# Design review: a minibinder against a Clostridiaceae thioredoxin family protein

The target is a thioredoxin family protein from a Clostridiaceae bacterium, possibly a single domain of it.

Target sequence: MKKTVKVEVCACTRCSMVGSMEIAQDILLLQSKLDEEGELKYDIELSHISRSDLNKEGYKSPIVFVNDEMFTAADSSTIMDAIVRASKAE

Starting binder sequence: NQEQFIKFLIEMFAEAAEDMDEPEYEELAKSAIRILKKNGFSSSEIKEIEKRLEKIYEKAAKKRKKKQ

The two are predicted to dock like this:
Amino acid sequence: MKKTVKVEVCACTRCSMVGSMEIAQDILLLQSKLDEEGELKYDIELSHISRSDLNKEGYKSPIVFVNDEMFTAADSSTIMDAIVRASKAE
Amino acid sequence: NQEQFIKFLIEMFAEAAEDMDEPEYEELAKSAIRILKKNGFSSSEIKEIEKRLEKIYEKAAKKRKKKQ
């Protein structure tokens, strides 16, 4: 049975765009490592989304959703941990 | 994989091009190129991506000129 962990990254400011690129790269490196070890049970689906409305509400960039869980001021370690947790669910 | 990363970059830069002036966009593009080099993209792939990012900005800049 094949499942997907969706990772949606919003980078609405110049400062957060560099961090978002680094997060995206680290997610793909994580996917490659898990696949190499034979432990990748889920597809990781990376995409860009535009949610500038959240920045207007005061949420801090980068904003990342792992499935439906929202992270603000996101960093790579936090997002990678969330992906691993989501990969073990069910 | 590399295709998902390239798609992510293109989508992010398309949004950036609508709000940034040329010097800001060029600095962001340089940062992206450094990341591509670190991830083992070939010189020809990097040149192609650079051209795509440049075309994205040129298109957005033309739209802004027509509005003004």
């Amino acid at each position: 049975m094949k499942k997907t962990v969706k990772v949606e990254v919003c980078a609405c400011t110049r400062c957060s765009m560099v961090g978002s690129m680094e997060i995206a790269q680290d997610i793909l490196l994580l996917q490659s490592k898990l696949d190499e070890e034979g432990e990748l049970k889920y597809d990781i689906e990376l995409s860009h989304i535009s949610r500038s409305d959240l920045n207007k509400e005061g949420y801090k960039s980068p904003i990342v959703f792992v499935n439906d869980e929202m992270f603000t001021a996101a960093d790579s370690s936090t997002i990678m941990d969330a992906i691993v947790r989501a990969s073990k669910a069910e | 994989n590399q295709e998902q990363f390239i798609k992510f970059l293109i989508e992010m830069f398309a949004e950036a091009a609508e709000d940034m002036d040329e010097p800001e966009y060029e600095e962001l593009a340089k940062s992206a190129i450094r990341i591509l080099k670190k991830n083992g993209f070939s010189s020809s792939e990097i040149k192609e991506i650079e051209k795509r990012l440049e075309k994205i900005y040129e298109k957005a800049a033309k739209k802004r000129k027509k509005k003004q």

All structures and outcomes here are computed predictions, untested by experiment.

## 1. E15T, E24Q and A32L

Together, E15T, E24Q and A32L are predicted to improve binding. Binder position 15 trades hydrogen bonds with target H48 and S50 for packing against A11. Position 24 gives up a salt bridge to target R14 and meets M17, while L32 puts a larger side chain on target M21. The binder also shifts on the target, so credit is hard to assign. This candidate becomes the running best.

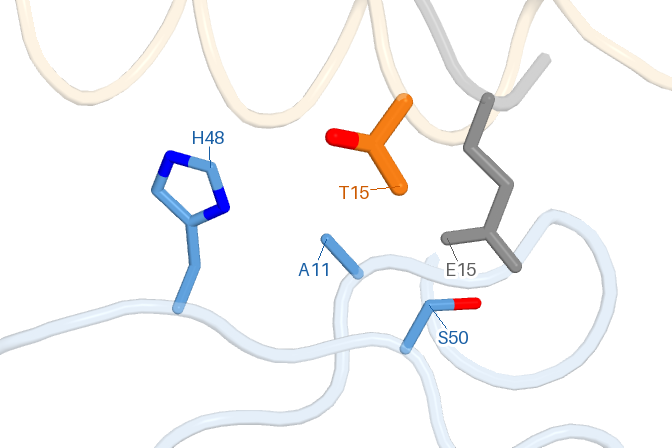
E15T beside target A11, H48 and S50, with the old side chain gray, the new one orange and target residues blue. In every panel, a dashed line is a polar contact in that particular model; the description keeps to bonds found in a majority of the models.

## 2. E11D

E11D, within the binding region, has a neutral predicted influence on binding. The shorter acid still touches target H48 but loses its hydrogen bond, which suggests that this bond is dispensable. The running best keeps E11.

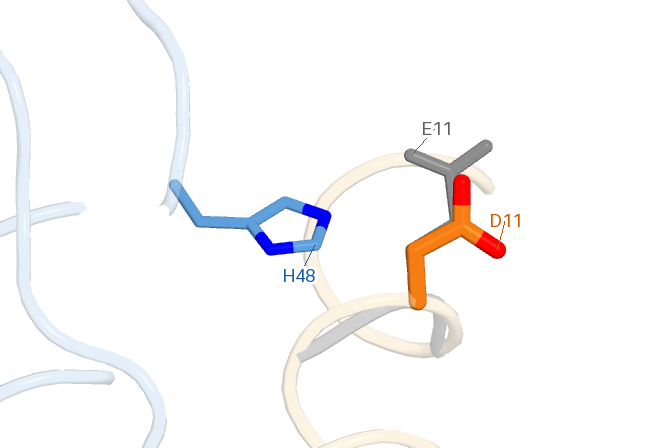
E11D beside target H48.

## 3. F5V and F8Y

F5V with F8Y makes for a worse predicted binder. Binder F5 lies against target Q25 and L28, whereas valine only grazes L28. Y8 preserves the ring's contacts and adds a hydrogen bond to the target S47 backbone. Lost packing at position 5 is a plausible cause, though the tyrosine may share the blame. Neither is kept.

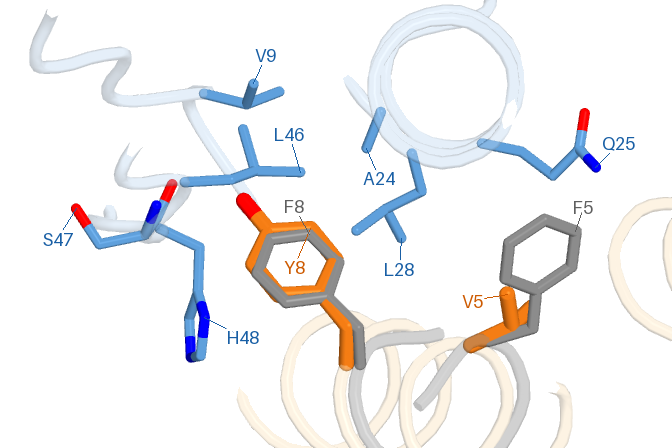
F5V and F8Y among target residues including Q25, L28, S47 and H48.

## 4. D19Y and E27F

The D19Y and E27F variant is expected to bind far less tightly than the running best. Beforehand, binder D19 hydrogen-bonds to target T13, and E27 rests against target M17. Bulky rings may fit poorly here, but the candidate cannot be placed reliably, so its contacts are unknown. Both substitutions are dropped.

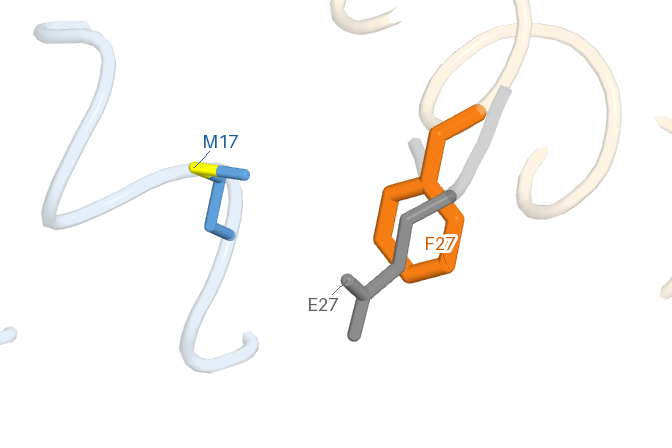
E27F with target M17.

## 5. L9A and M12L

The modelled complex bearing L9A and M12L is likely looser than with the running best. Alanine at binder position 9 hardly reaches target M21. Leucine at 12 retains target A11 and M21 and picks up S16, but loses S20, A24 and H48. Methionine's long, unbranched chain may span this patch better. L9 and M12 stay.

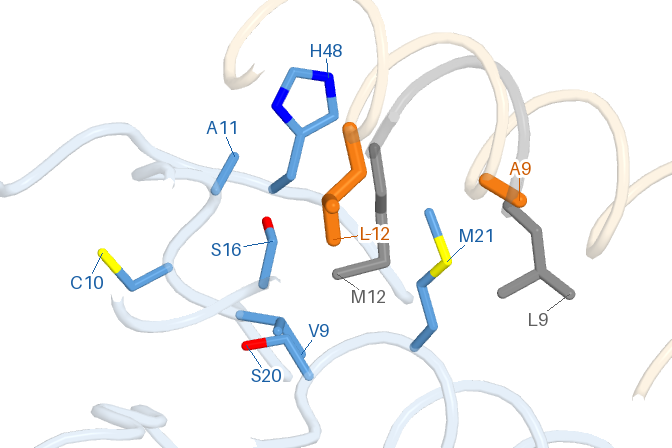
M12L and L9A near target A11, S16, S20, M21 and H48.

## 6. M12V and A16E

M12V with A16E greatly weakens predicted binding, leaving no trustworthy bound arrangement. In the running best, the backbone of binder A16 hydrogen-bonds to target T13 and the A11 backbone. Glutamate may crowd that close approach, while valine lacks the reach of M12. Neither is carried forward.

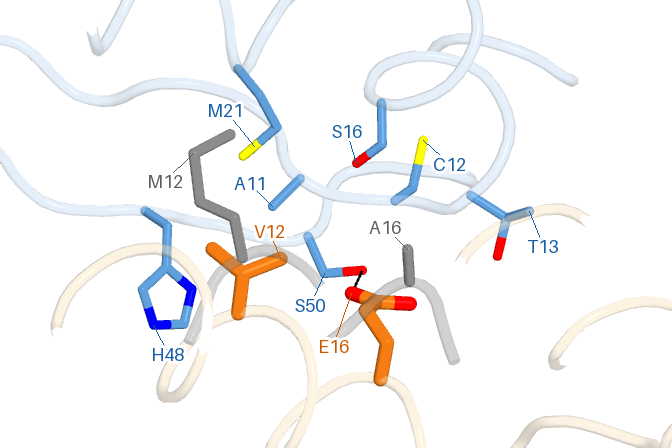
M12V and A16E with target residues including A11, T13, M21 and H48.

## 7. L9V, E11Q and T15Y

L9V, E11Q and T15Y, within the binding region, are predicted to disfavor binding. Binder V9 only brushes target M21, and Q11 lacks the hydrogen bond to target H48. Y15 extends its contacts from target A11 to H48 and S50, yet the backbone bond between binder A16 and target A11 disappears. The ring may prop the chains apart, although its effect is not isolated. The running best stands.

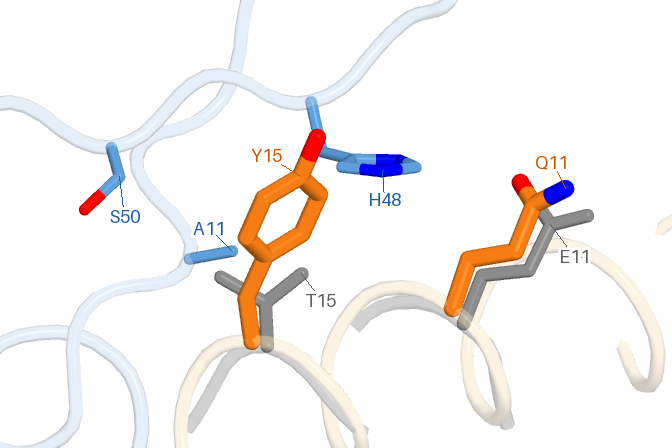
T15Y and E11Q beside target A11, H48 and S50.

## 8. M12H and Q24F

M12H with Q24F makes for a far worse predicted binder, whose position on the target is uncertain. Histidine puts a rigid, polar ring where binder M12 fits among target A11, S20, M21, A24 and H48. That is a plausible mismatch, but replacing Q24 beside target M17 could also contribute. Both are discarded.

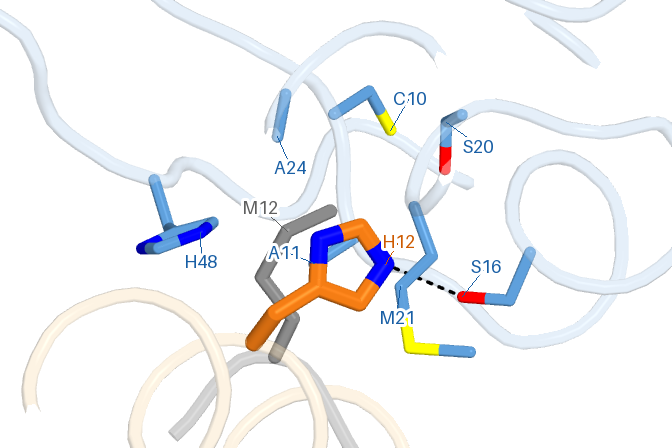
M12H among target residues including A11, S20, M21, A24 and H48.

## 9. L28V

The L28V variant is expected to bind about as well as the running best. Valine at binder position 28 touches target S16, M17 and M21 just as leucine does, so a smaller hydrophobic side chain appears sufficient. The running best retains leucine.

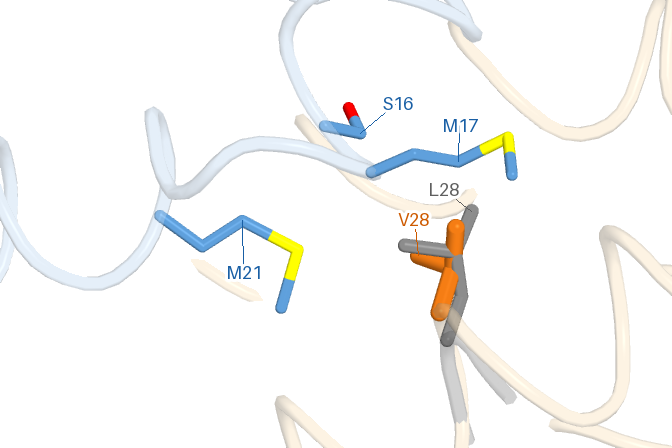
Binder L28V beside target S16, M17 and M21.

## 10. F5L, F8Q and I35M

With F5L, F8Q and I35M, the modelled complex is likely looser than with the running best. Binder positions 5 and 35 keep their partners. Q8, however, touches only target L46, where phenylalanine also covers A24, L28, S47 and H48. Losing that broad aromatic surface is the likeliest explanation, though it is not tested alone. None is kept.

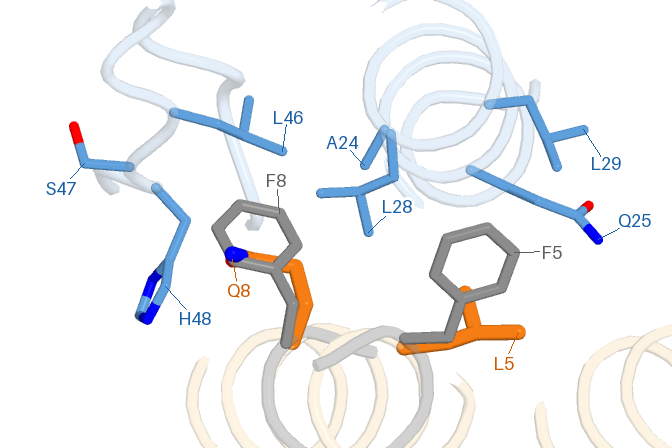
F8Q and F5L near target A24, Q25, L28, L46, S47 and H48.

## 11. N1S and S31R

N1S with S31R improves predicted binding. Binder position 1 has no lasting target contact in either form. S31 scarcely reaches target M21 and E22, whereas the long arginine donates hydrogen bonds to the backbone of target S16 and M17. These bonds may account for the gain, which comes even as binder L9 and L32 lose contact with target M21. Both substitutions enter the running best.

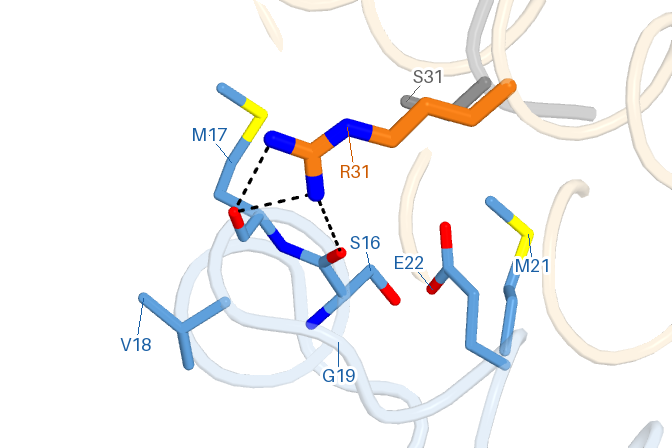
S31R near target S16, M17, M21 and E22.

## 12. Q24N, L28E and R31I

Q24N, L28E and R31I, within the binding region, are predicted to strongly disfavor binding, and no dependable complex emerges. All three replaced binder residues contact target M17. Isoleucine cannot make arginine's side-chain hydrogen bonds, glutamate brings charge against two target methionines, and asparagine shortens the reach of position 24. Any of these could matter, and all are dropped.

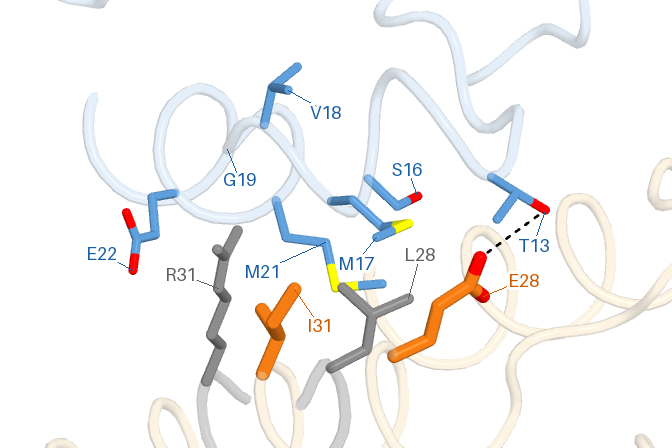
R31I and L28E with target residues including S16, M17, M21 and E22.

## 13. I35V

I35V makes for a worse predicted binder. Binder I35 lies across target M21, E22 and Q25, while valine, one carbon smaller, keeps only Q25. As this is the sole substitution, the lost packing is a likely cause. I35 stays.

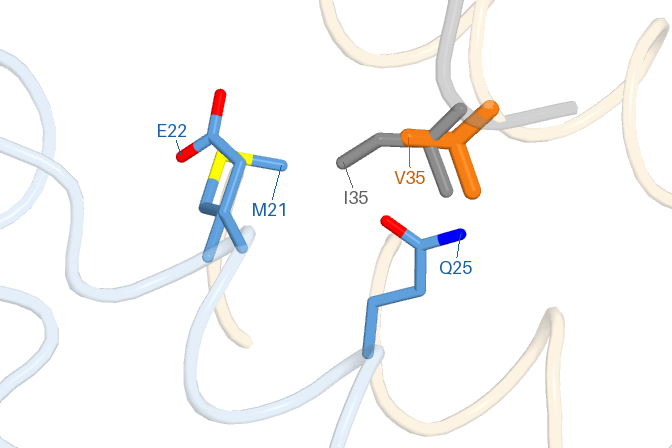
I35V beside target M21, E22 and Q25.

## 14. Q2K and Q4K

The Q2K and Q4K variant is expected to bind more tightly than the running best. Neither binder glutamine holds a persistent target contact. K4 gains a hydrogen bond to target Q31, while K2 remains free. The new bond or the added positive charge may help, and both lysines are carried forward.

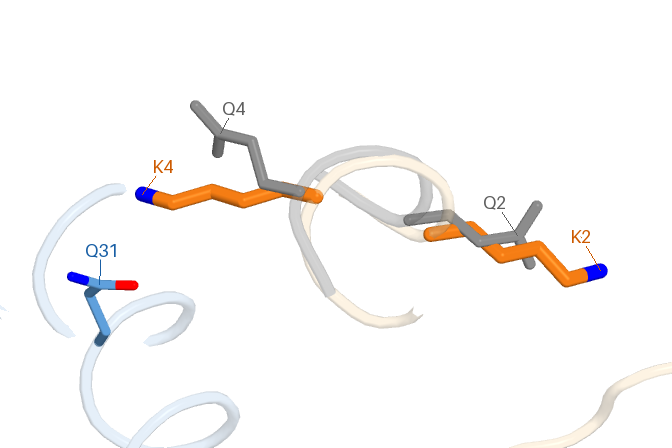
Q4K and Q2K with target Q31.

## 15. K65A

The modelled complex bearing K65A is likely about as tight as with the running best. Position 65 sits in the binder's third helix, where neither side chain steadily engages the target. K65 is retained.

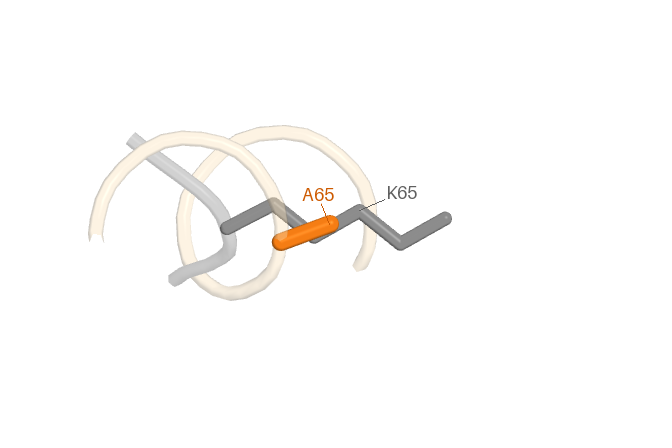
K65A, with no target residue near enough to draw.

## 16. F5L and M12I

F5L with M12I weakens predicted binding. Binder L5 keeps target Q25 but loses target L28, and the branched I12 gives up target S20 and A24. Binder R31 also loses its bond to the target S16 backbone. Thinner packing along the first helix probably contributes, and neither substitution is kept.

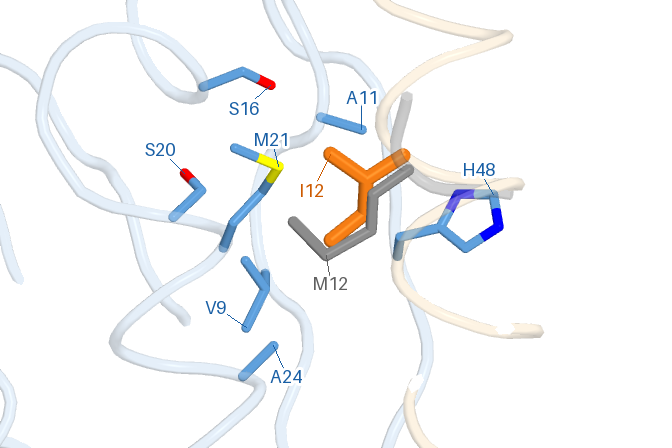
M12I among target residues including A11, S20, M21, A24 and H48.

## 17. L9R and Q24F

L9R and Q24F, within the binding region, are predicted to strongly disfavor binding. Binder position 9 leaves target L28 for M21 and a hydrogen bond to Q25, and F24 touches target T13 as well as M17. Elsewhere, binder E11 and R31 lose bonds to target H48 and S16, and binder A16 stops packing against target T13. Burying arginine's charge may be costly, but the contacts do not clearly explain so large a drop. The running best is unchanged.

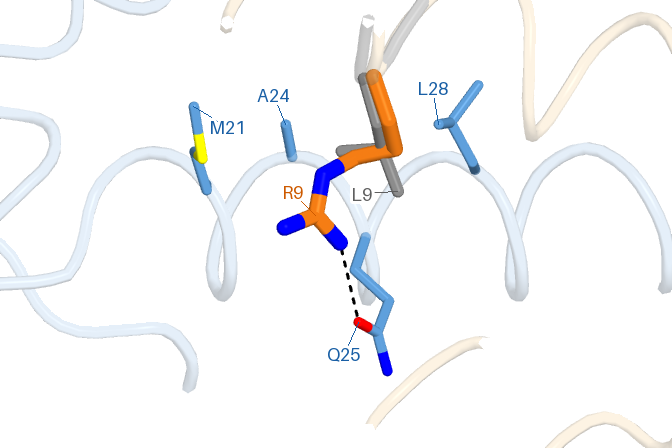
L9R beside target M21, A24, Q25 and L28.

## 18. A16Q

A16Q makes for a far worse predicted binder. Glutamine hydrogen-bonds to target T13, S16 and the A11 backbone, and touches C12. However, the bonds made by the binder's own backbone at position 16 vanish, as does the one from binder D19 to target T13. Side-chain bonds seem a poor substitute for the close approach that alanine allows, which also fits the candidate containing A16E. A16 stays.

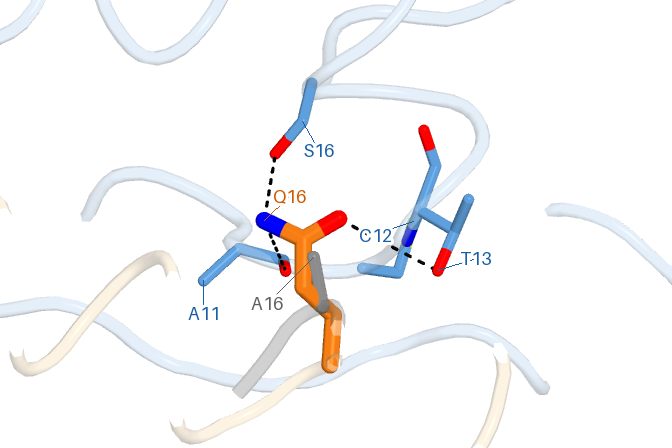
A16Q beside target A11, C12, T13 and S16.

## 19. M20A

The M20A variant is expected to bind more tightly than the running best. This binder loop position only skims target T13 before and after. Binder M12 gains target V9, while binder A16, L28 and R31 each lose an interaction, so the contacts offer no clear reason for the gain. M20A is kept.

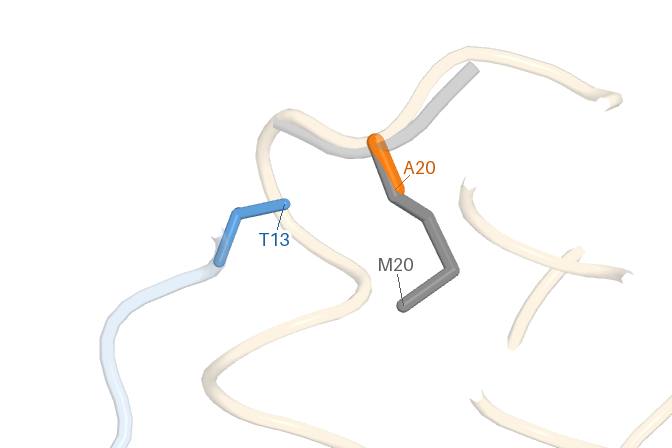
M20A beside target T13.

## The resulting design

The overall best carries N1S, Q2K, Q4K, E15T, M20A, E24Q, S31R and A32L. It is predicted to bind far better than the starting design, with a confidently modelled interface.

Final binder sequence: SKEKFIKFLIEMFATAAEDADEPQYEELAKRLIRILKKNGFSSSEIKEIEKRLEKIYEKAAKKRKKKQ

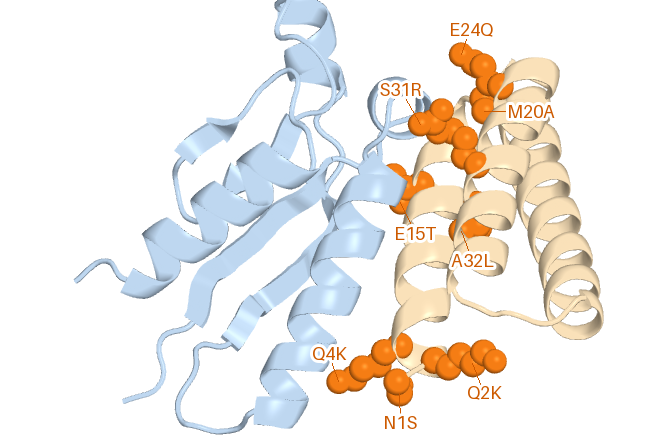
The whole final complex, with the target pale blue, the binder pale orange and side chains that differ from the start as orange spheres.

## What this target wants from a binder

The predictions favor large hydrophobic side chains along the binder's first helix. F5 covers target Q25 and L28, F8 spans target A24, L28 and L46 through H48, and L9 meets target M21 and L28. The flexible M12 fits among target V9, A11, S20, M21, A24 and H48. Every candidate altering these four binder positions fares worse, though always with more than one substitution. Alanine is favored at position 16, where the binder backbone bonds to target A11 and T13, and also in the loop at position 20.

On the second helix, the predictions favor leucine or valine at position 28 against target M17, and isoleucine over valine at 35. R31, which reaches the target M17 backbone and forms a salt bridge with E22 in the final design, belongs to a favorable combination, as do binder K4, T15 and Q24.

The predictions argue against enlarging position 16, shortening 35 or thinning the first helix's hydrophobic face. From combined substitutions only, they also caution against charge at binder positions 9 and 28 and aromatic rings at 15, 19, 24 and 27. Extra hydrogen bonds alone are a poor guide, since several candidates gain them and still lose predicted affinity.